# Nanobody recognition of a Micromonospora DJ-1/PfpI family protein

The target was a DJ-1/PfpI family protein from Micromonospora. Its site combined strands, adjoining loops and part of a helix, with hydrophobic side chains lying among charged ones.

Target sequence: MRATGRSDTVLFVVYDGVRLLDVTGPLEVFTVANEHGGTYRPVLASPDGRDVVSSAGVRLGADVALSEVTGPVGTLVVPGAPDWQATAADRPLLDQIRRLAAGRQQQRVREAGEAERDDRPGGQAERGQRFPQALGSGHAR

Starting nanobody: QVQLVESGGGLVQVGGSLRLSCVVSGSISSSRSMGWYRQAPGKRREMVADIFRKGRTFYAGSVKGRFTISRDNAKKTSYLQMNNVKPEDTGVYYCRLIFGGEYWGQGTQVTVSS

Here is the predicted structure of the unmutated complex.
Amino acid sequence: MRATGRSDTVLFVVYDGVRLLDVTGPLEVFTVANEHGGTYRPVLASPDGRDVVSSAGVRLGADVALSEVTGPVGTLVVPGAPDWQATAADRPLLDQIRRLAAGRQQQRVREAGEAERDDRPGGQAERGQRFPQALGSGHAR
Amino acid sequence: QVQLVESGGGLVQVGGSLRLSCVVSGSISSSRSMGWYRQAPGKRREMVADIFRKGRTFYAGSVKGRFTISRDNAKKTSYLQMNNVKPEDTGVYYCRLIFGGEYWGQGTQVTVSS
Repeated sequence: MRATGRSDTVLFVVYDGVRLLDVTGPLEVFTVANEHGGTYRPVLASPDGRDVVSSAGVRLGADVALSEVTGPVGTLVVPGAPDWQATAADRPLLDQIRRLAAGRQQQRVREAGEAERDDRPGGQAERGQRFPQALGSGHAR
Repeated sequence: QVQLVESGGGLVQVGGSLRLSCVVSGSISSSRSMGWYRQAPGKRREMVADIFRKGRTFYAGSVKGRFTISRDNAKKTSYLQMNNVKPEDTGVYYCRLIFGGEYWGQGTQVTVSS
């Protein structure tokens, strides 16, 4: 089935100075989910498509440039950085993040929002660091 | 301005092999991520395989282990090697650029004879 939103895609926004654990933690969760029957497609995207260096000095490969991602994605992960003030001042990066987040919201509205009862725990874009509960509980033992 | 041309389709016997090619032309980066999709009669178009510009691949479960996607960035070409084909592999195969708009080829027919 071809979905407009490509619901299996998990897009990680990576950039120079990103906190490594904010990328690798959620990435590992989706990787393990795939080992147990998941069909997630983890994709790392950097502003210009070049590899980035995390704040810990580890190089992270980018699969695509952010500008190349024009449709909605299933999950958007926005990792943080130790120097969050420099990140917050990076207007081109923030504009791309806002664009991608708006596309996800429009896709959800179109697909019917039956999950509105869970809106109190907060937004999804700022929670890229949280471990999805269903995936974590399935691995407890 | 950007064109994708598939080739290599045709008639193949059950259990046989076929290699599809997709060449991208026009004013576009040679390292774009590419994919193959297919549409069987009466069904929706479905993803078959994707290959990202640095070589990472994803496959539909129905073709994993039988099909292999590859690319030659210098030639702006994606390949789909189809092995051990089955009747359900019959359909029109389309290549596309992924993550970047609606760039599709015209399609190439693959027919698996039983």

Residues are numbered sequentially along each chain, without an antibody scheme. However plausible, the structures and binding effects described here were computed, not measured.

## p.Arg56Val/p.Gly100Glu

In the p.Arg56Val/p.Gly100Glu variant, predicted recognition was poorer than in the starting design, which remained the current lead. Binder Arg56, in CDR2, had formed a salt bridge with target Asp63 and a hydrogen bond to the target Pro42 backbone. Valine's side chain offers neither, although no reliable complex emerged to show the consequences.

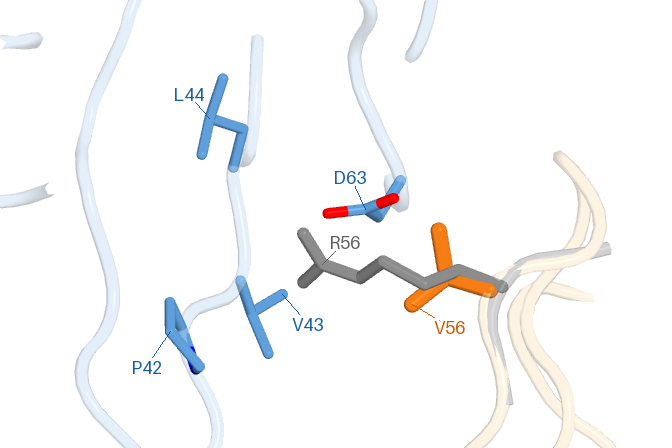
p.Arg56Val overlaid on the earlier pose, old side chain gray and new orange, with target Pro42 and Asp63 in blue. Here and below, any dashes link polar atoms that lie close in one sampled model; some don't hold up in repeat predictions, and the text doesn't count them.

## p.Arg56Asn/p.Phe99Tyr

The binder bearing p.Arg56Asn/p.Phe99Tyr was predicted to engage far less tightly than the current lead. Its placement was uncertain. Binder Phe99, in CDR3, had rested against target Thr9, Val43, Val64 and Val69, so a hydroxyl in this largely nonpolar patch may have compounded the loss of arginine.

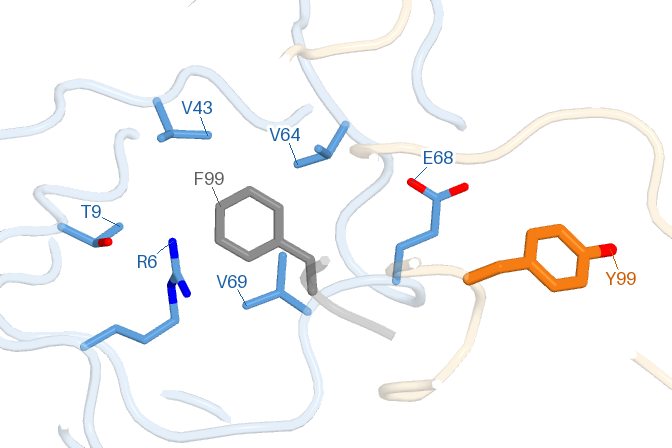
p.Phe99Tyr overlaid on the earlier pose, with target Val43, Val64 and Val69.

## p.Phe99Leu

The replacement p.Phe99Leu was modelled as a probable improvement and gave the new lead. Leucine retained packing against target Val43 and Val64, while its backbone bonding extended from target Thr70 to include Gly71. A smaller hydrophobic side chain may have let the main chains pair more comfortably.

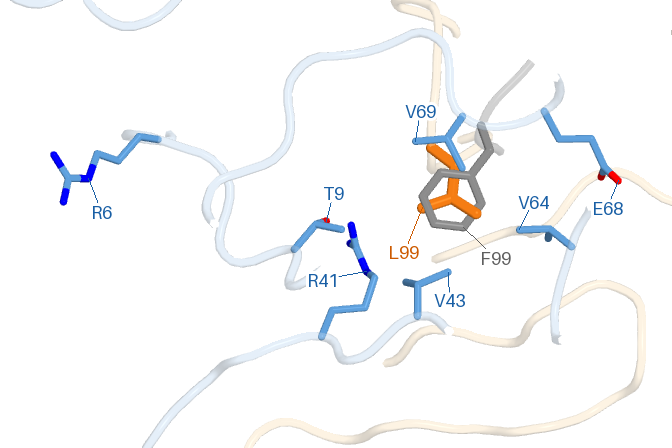
p.Phe99Leu with target Thr9, Val43, Val64 and Val69.

## p.Phe52Tyr/p.Gly100Asn

Introduced into this binder, p.Phe52Tyr/p.Gly100Asn was a predicted setback. Binder Asn100 gained a hydrogen bond to target Thr70, but binder residues 52 and 98 both lost their packing against target Arg41, which perhaps outweighed the gain.

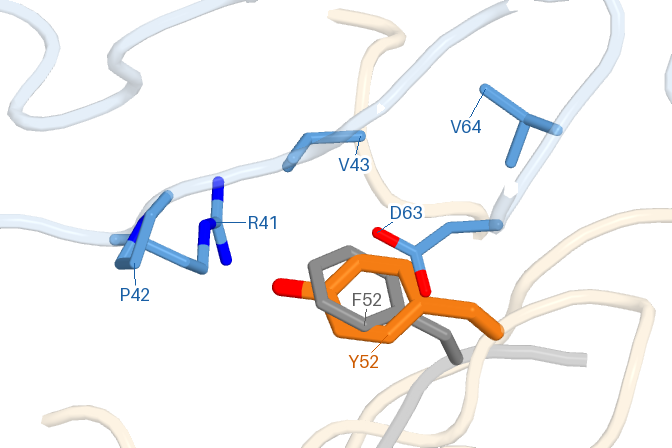
p.Phe52Tyr with target Arg41, Val43 and Asp63.

## p.Phe52Leu/p.Arg53Ala/p.Glu102Asp

Calculations indicated that p.Phe52Leu/p.Arg53Ala/p.Glu102Asp favored complex formation, and all three replacements were carried forward. Binder Leu52 still lay against target Val43 and Asp63, while binder Asp102 had no lasting partner. Binder residues 53 and 54 lost their salt bridges to target Glu68 and Asp51, respectively, so the contacts did not explain the improvement.

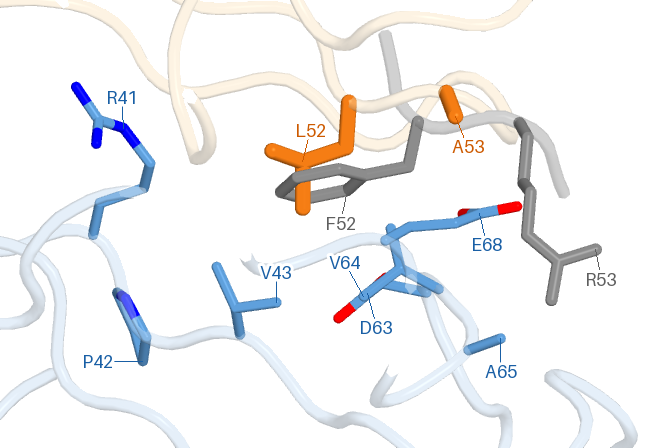
p.Phe52Leu/p.Arg53Ala with target Val43, Asp63 and Glu68.

## p.Arg56Tyr/p.Asp102Asn

After p.Arg56Tyr/p.Asp102Asn, the binder was expected to hold on far more loosely than the current lead. No dependable structure resulted. Since binder Asp102 had made no stable contact, the likelier cause was losing arginine's charge opposite target Asp63.

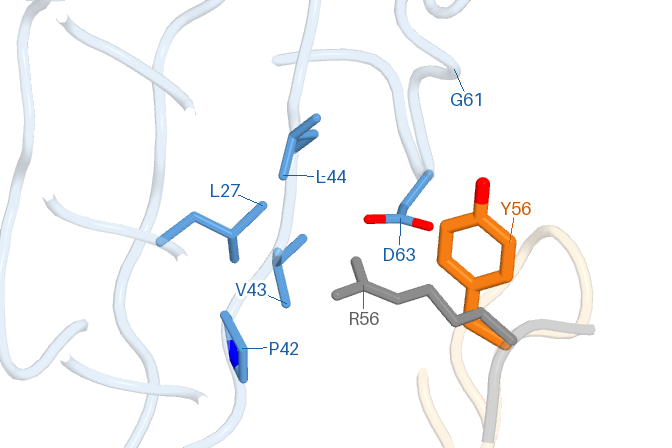
p.Arg56Tyr overlaid on the earlier pose, with target Pro42 and Asp63.

## p.Gly100Pro

In the p.Gly100Pro variant, predicted recognition was much poorer, and the binder could not be placed reliably. Glycine had only grazed target Thr70 and Gly71. Proline restricts the main chain and lacks an amide hydrogen, so it may have disrupted the backbone pairing of neighbouring binder Leu99.

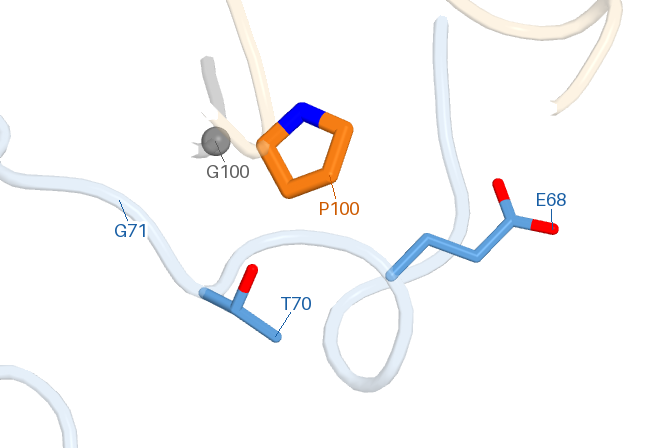
p.Gly100Pro with target Glu68, Thr70 and Gly71.

## p.Asp50Tyr/p.Lys54Arg/p.Asp102Phe

The binder bearing p.Asp50Tyr/p.Lys54Arg/p.Asp102Phe was computed to engage far less tightly than the current lead. Tyrosine could not reproduce the salt bridge from binder Asp50 to target Arg41. With the geometry unresolved, however, no single replacement could be blamed.

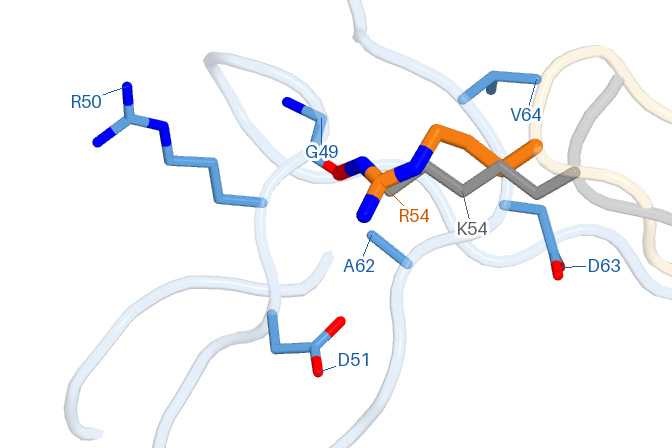
p.Lys54Arg with target Gly49, Asp51 and Ala62.

## p.Ala53Tyr/p.Lys54Asn/p.Ile98Lys

Modelling marked p.Ala53Tyr/p.Lys54Asn/p.Ile98Lys as a probable large impairment, without settling on an arrangement. Binder Ile98 had leaned on target Arg41, where lysine might be repelled. Asparagine may also have been too short to reach the target Gly49 and Ala62 backbone, as binder Lys54 had.

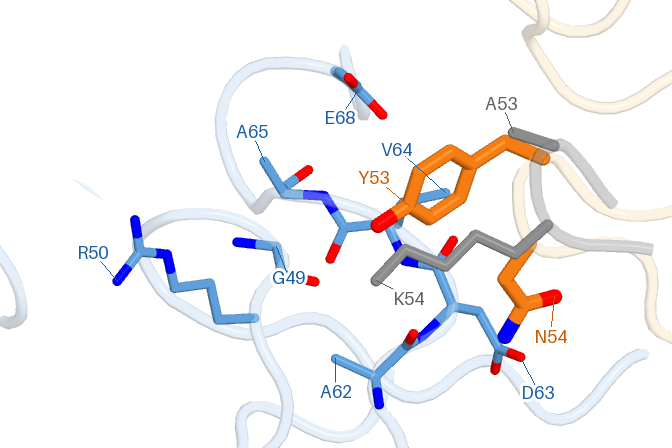
p.Ala53Tyr/p.Lys54Asn overlaid on the earlier pose, with target Gly49, Ala62 and Asp63.

## p.Asp50Ile/p.Leu52Arg/p.Phe58Lys

Introduced together, p.Asp50Ile/p.Leu52Arg/p.Phe58Lys were a severe predicted setback and yielded no trustworthy complex. Binder Asp50 and Phe58 had both met target Arg41, and binder Leu52 had covered target Val43. Removing an acid and adding two basic groups plausibly traded attraction and packing for repulsion.

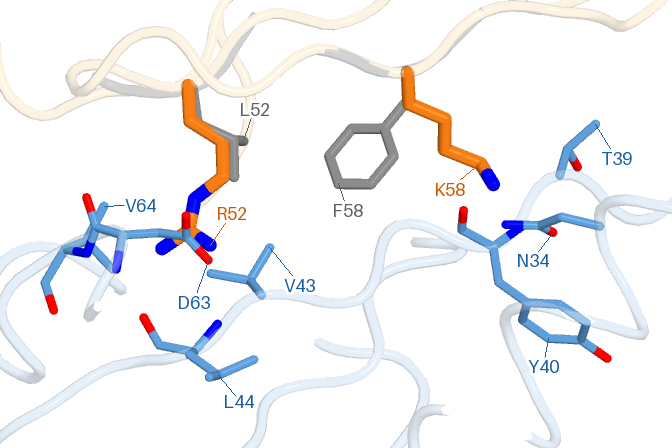
p.Leu52Arg/p.Phe58Lys overlaid on the earlier pose, with target Tyr40, Val43 and Asp63.

## p.Arg32Ser/p.Gly100Ser

Calculations indicated that p.Arg32Ser/p.Gly100Ser favored complex formation, and this variant became the current lead. Binder Ser100, with its compact polar side chain, hydrogen-bonded to the target Glu68 backbone. The nanobody shifted, bringing its CDR1 residues Ser29 and Ser31 onto that glutamate and its Arg96 to the target Arg6 backbone. Binder residue 32 made no persistent contact before or after, but may have contributed indirectly.

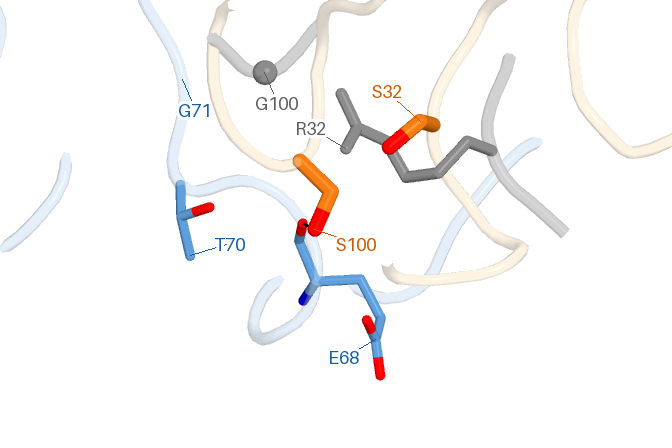
p.Arg32Ser/p.Gly100Ser with target Glu68, Thr70 and Gly71.

## p.Leu99Thr

After p.Leu99Thr, the binder was predicted to hold on far more loosely than the current lead. Packing against target Val43 and backbone pairing with target Gly71 disappeared as the nanobody moved, and new bonds to target Asp8 did not compensate. Threonine was probably too short and polar for this patch.

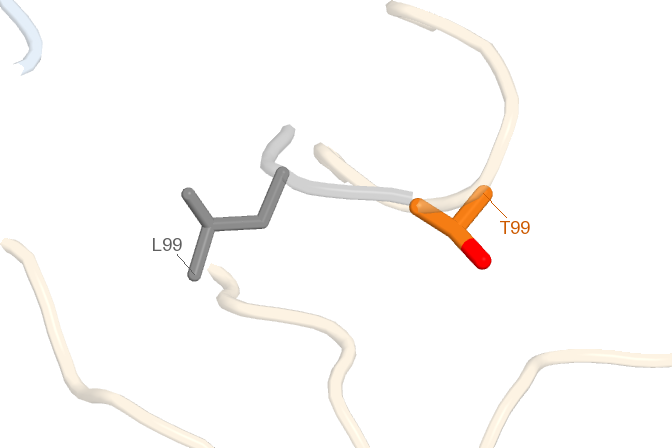
p.Leu99Thr, with the previous binder overlaid on the new pose and no target residue near enough to draw.

## p.Phe58Leu/p.Arg96Lys

In the p.Phe58Leu/p.Arg96Lys variant, computed recognition was poorer. Binder Leu58 kept contact with target Arg41 but lost target Pro42, and binder Lys96 no longer bonded to the target Arg6 backbone. Both replacements preserved chemical class while apparently sacrificing reach.

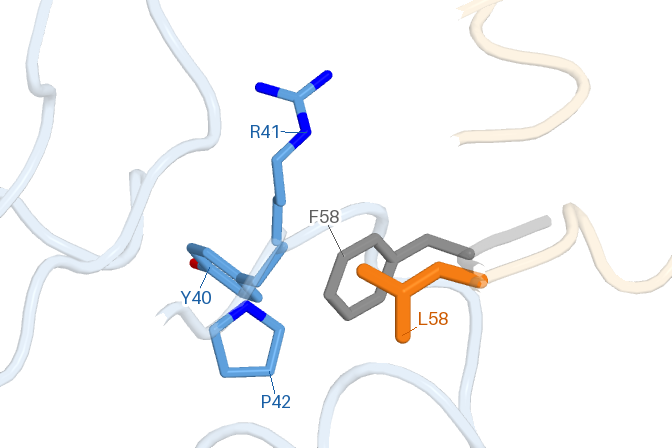
p.Phe58Leu with target Tyr40, Arg41 and Pro42.

## p.Ser31Phe/p.Arg56Lys/p.Gly101Thr

The binder bearing p.Ser31Phe/p.Arg56Lys/p.Gly101Thr was expected to engage far less tightly than the current lead. Lysine preserved arginine's bonds to target Pro42 and Asp63, suggesting trouble elsewhere. Binder residues 29 and 31 released target Glu68, and binder residue 101 lost its backbone bond to target Thr70, perhaps because larger side chains fitted poorly.

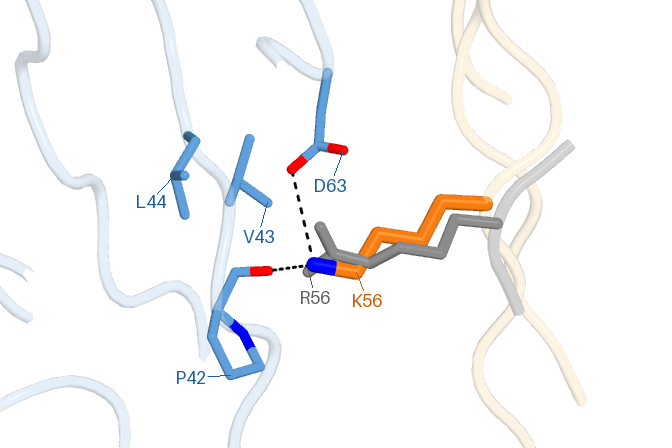
p.Arg56Lys with target Pro42 and Asp63.

## p.Lys54Arg/p.Leu99Phe/p.Asp102Glu

The combination p.Lys54Arg/p.Leu99Phe/p.Asp102Glu was modelled as a probable large impairment. Binder Arg54 added a salt bridge to target Asp51. However, binder Phe99 lacked leucine's backbone pairing with target Thr70 and Gly71, and binder Glu102 lost the contact that aspartate had by then made with target Pro72.

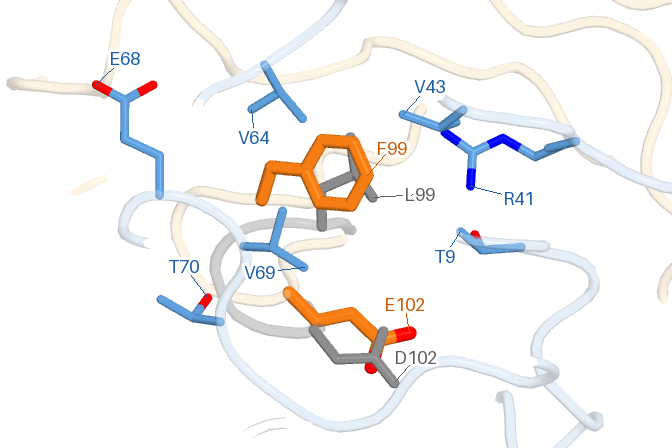
p.Leu99Phe/p.Asp102Glu with target Val43, Val69 and Thr70.

## p.Leu52Phe/p.Leu99Phe/p.Asp102Glu

Introduced into the current lead, p.Leu52Phe/p.Leu99Phe/p.Asp102Glu was a major predicted setback. Binder residue 52 kept its partners. Binder Phe99 spread across target Val43, Val64 and Val69 but lost the bond to target Gly71, while binder Glu102 again left target Pro72. Broader hydrophobic contact seemingly could not replace a close CDR3 fit.

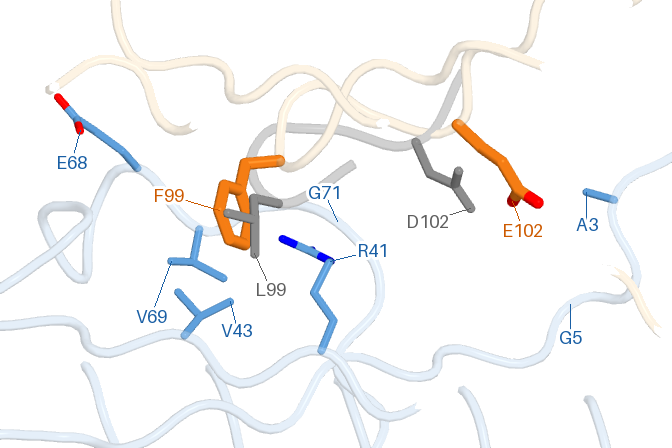
p.Leu99Phe/p.Asp102Glu with target Val43, Val69 and Gly71.

## p.Arg96Met/p.Ser100His/p.Gly101Val

Calculations indicated that p.Arg96Met/p.Ser100His/p.Gly101Val disfavored complex formation. Methionine could not donate arginine's hydrogen bond to target Arg6, and valine lost glycine's backbone bond to target Thr70. Histidine bonded to that threonine instead of target Glu68, apparently too little to offset the losses.

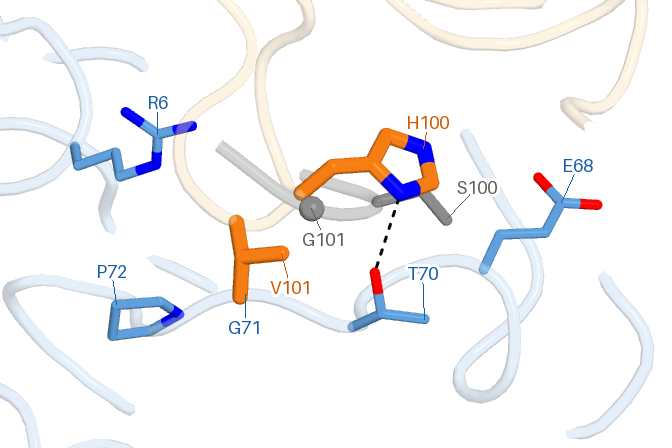
p.Ser100His/p.Gly101Val with target Glu68, Thr70 and Pro72.

## p.Leu99Lys/p.Gly101Leu

After p.Leu99Lys/p.Gly101Leu, the predicted hold was far looser than the current lead's. Binder Lys99 merely brushed target Gly71, and neither replaced residue bonded to target Thr70. A charge facing target Val43, added bulk in the loop, or both may have displaced CDR3.

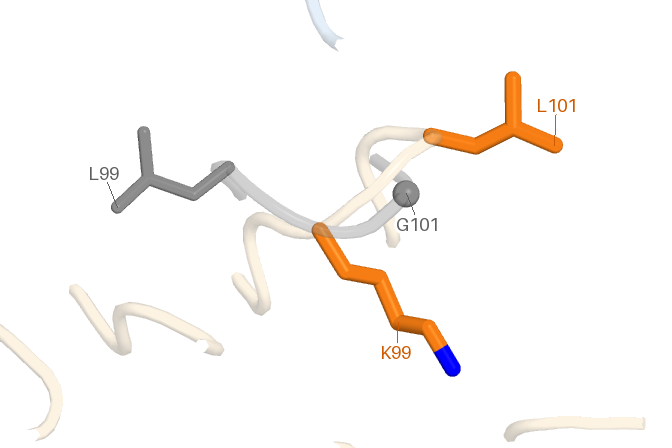
p.Leu99Lys/p.Gly101Leu, with the previous binder overlaid on the new pose and no target residue near enough to draw.

## The resulting design

The best design came from the p.Arg32Ser/p.Gly100Ser step and also carried p.Phe52Leu/p.Arg53Ala/p.Phe99Leu/p.Glu102Asp. Its predicted binding was far better than the starting nanobody's, and its interface was modelled with confidence.

Final sequence: QVQLVESGGGLVQVGGSLRLSCVVSGSISSSSSMGWYRQAPGKRREMVADILAKGRTFYAGSVKGRFTISRDNAKKTSYLQMNNVKPEDTGVYYCRLILSGDYWGQGTQVTVSS

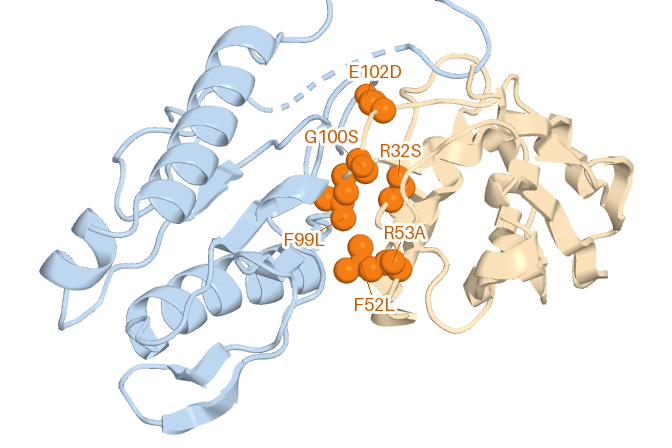
The final complex, target pale blue and binder pale orange, with side chains that differ from the start as orange spheres.

## What the predictions favored

In the binder's CDR3, the predictions favored leucine at 99, covering target Val43 while pairing with the target Thr70 and Gly71 backbone. Single replacements supported this choice over both phenylalanine and threonine. They also favored small residues alongside it, Ser100 and Gly101, with binder Arg96 reaching target Arg6 and binder Ile98 and Asp102 meeting target Pro72.

Elsewhere the evidence came from combined replacements. It favored binder Arg56 opposite target Asp63, acidic Asp50 and aromatic Phe58 of the binder beside target Arg41, nonpolar binder Leu52 on target Val43, and a long donor, binder Lys54, reaching the target backbone. The small CDR1 serines 29 and 31 suited target Glu68.

The predictions argued against aromatic, polar or charged side chains at binder position 99 and proline at 100. More tentatively, they disfavored bulk at binder positions 31 and 101, loss of the positive charge at 56, and added positive charge near target Arg41.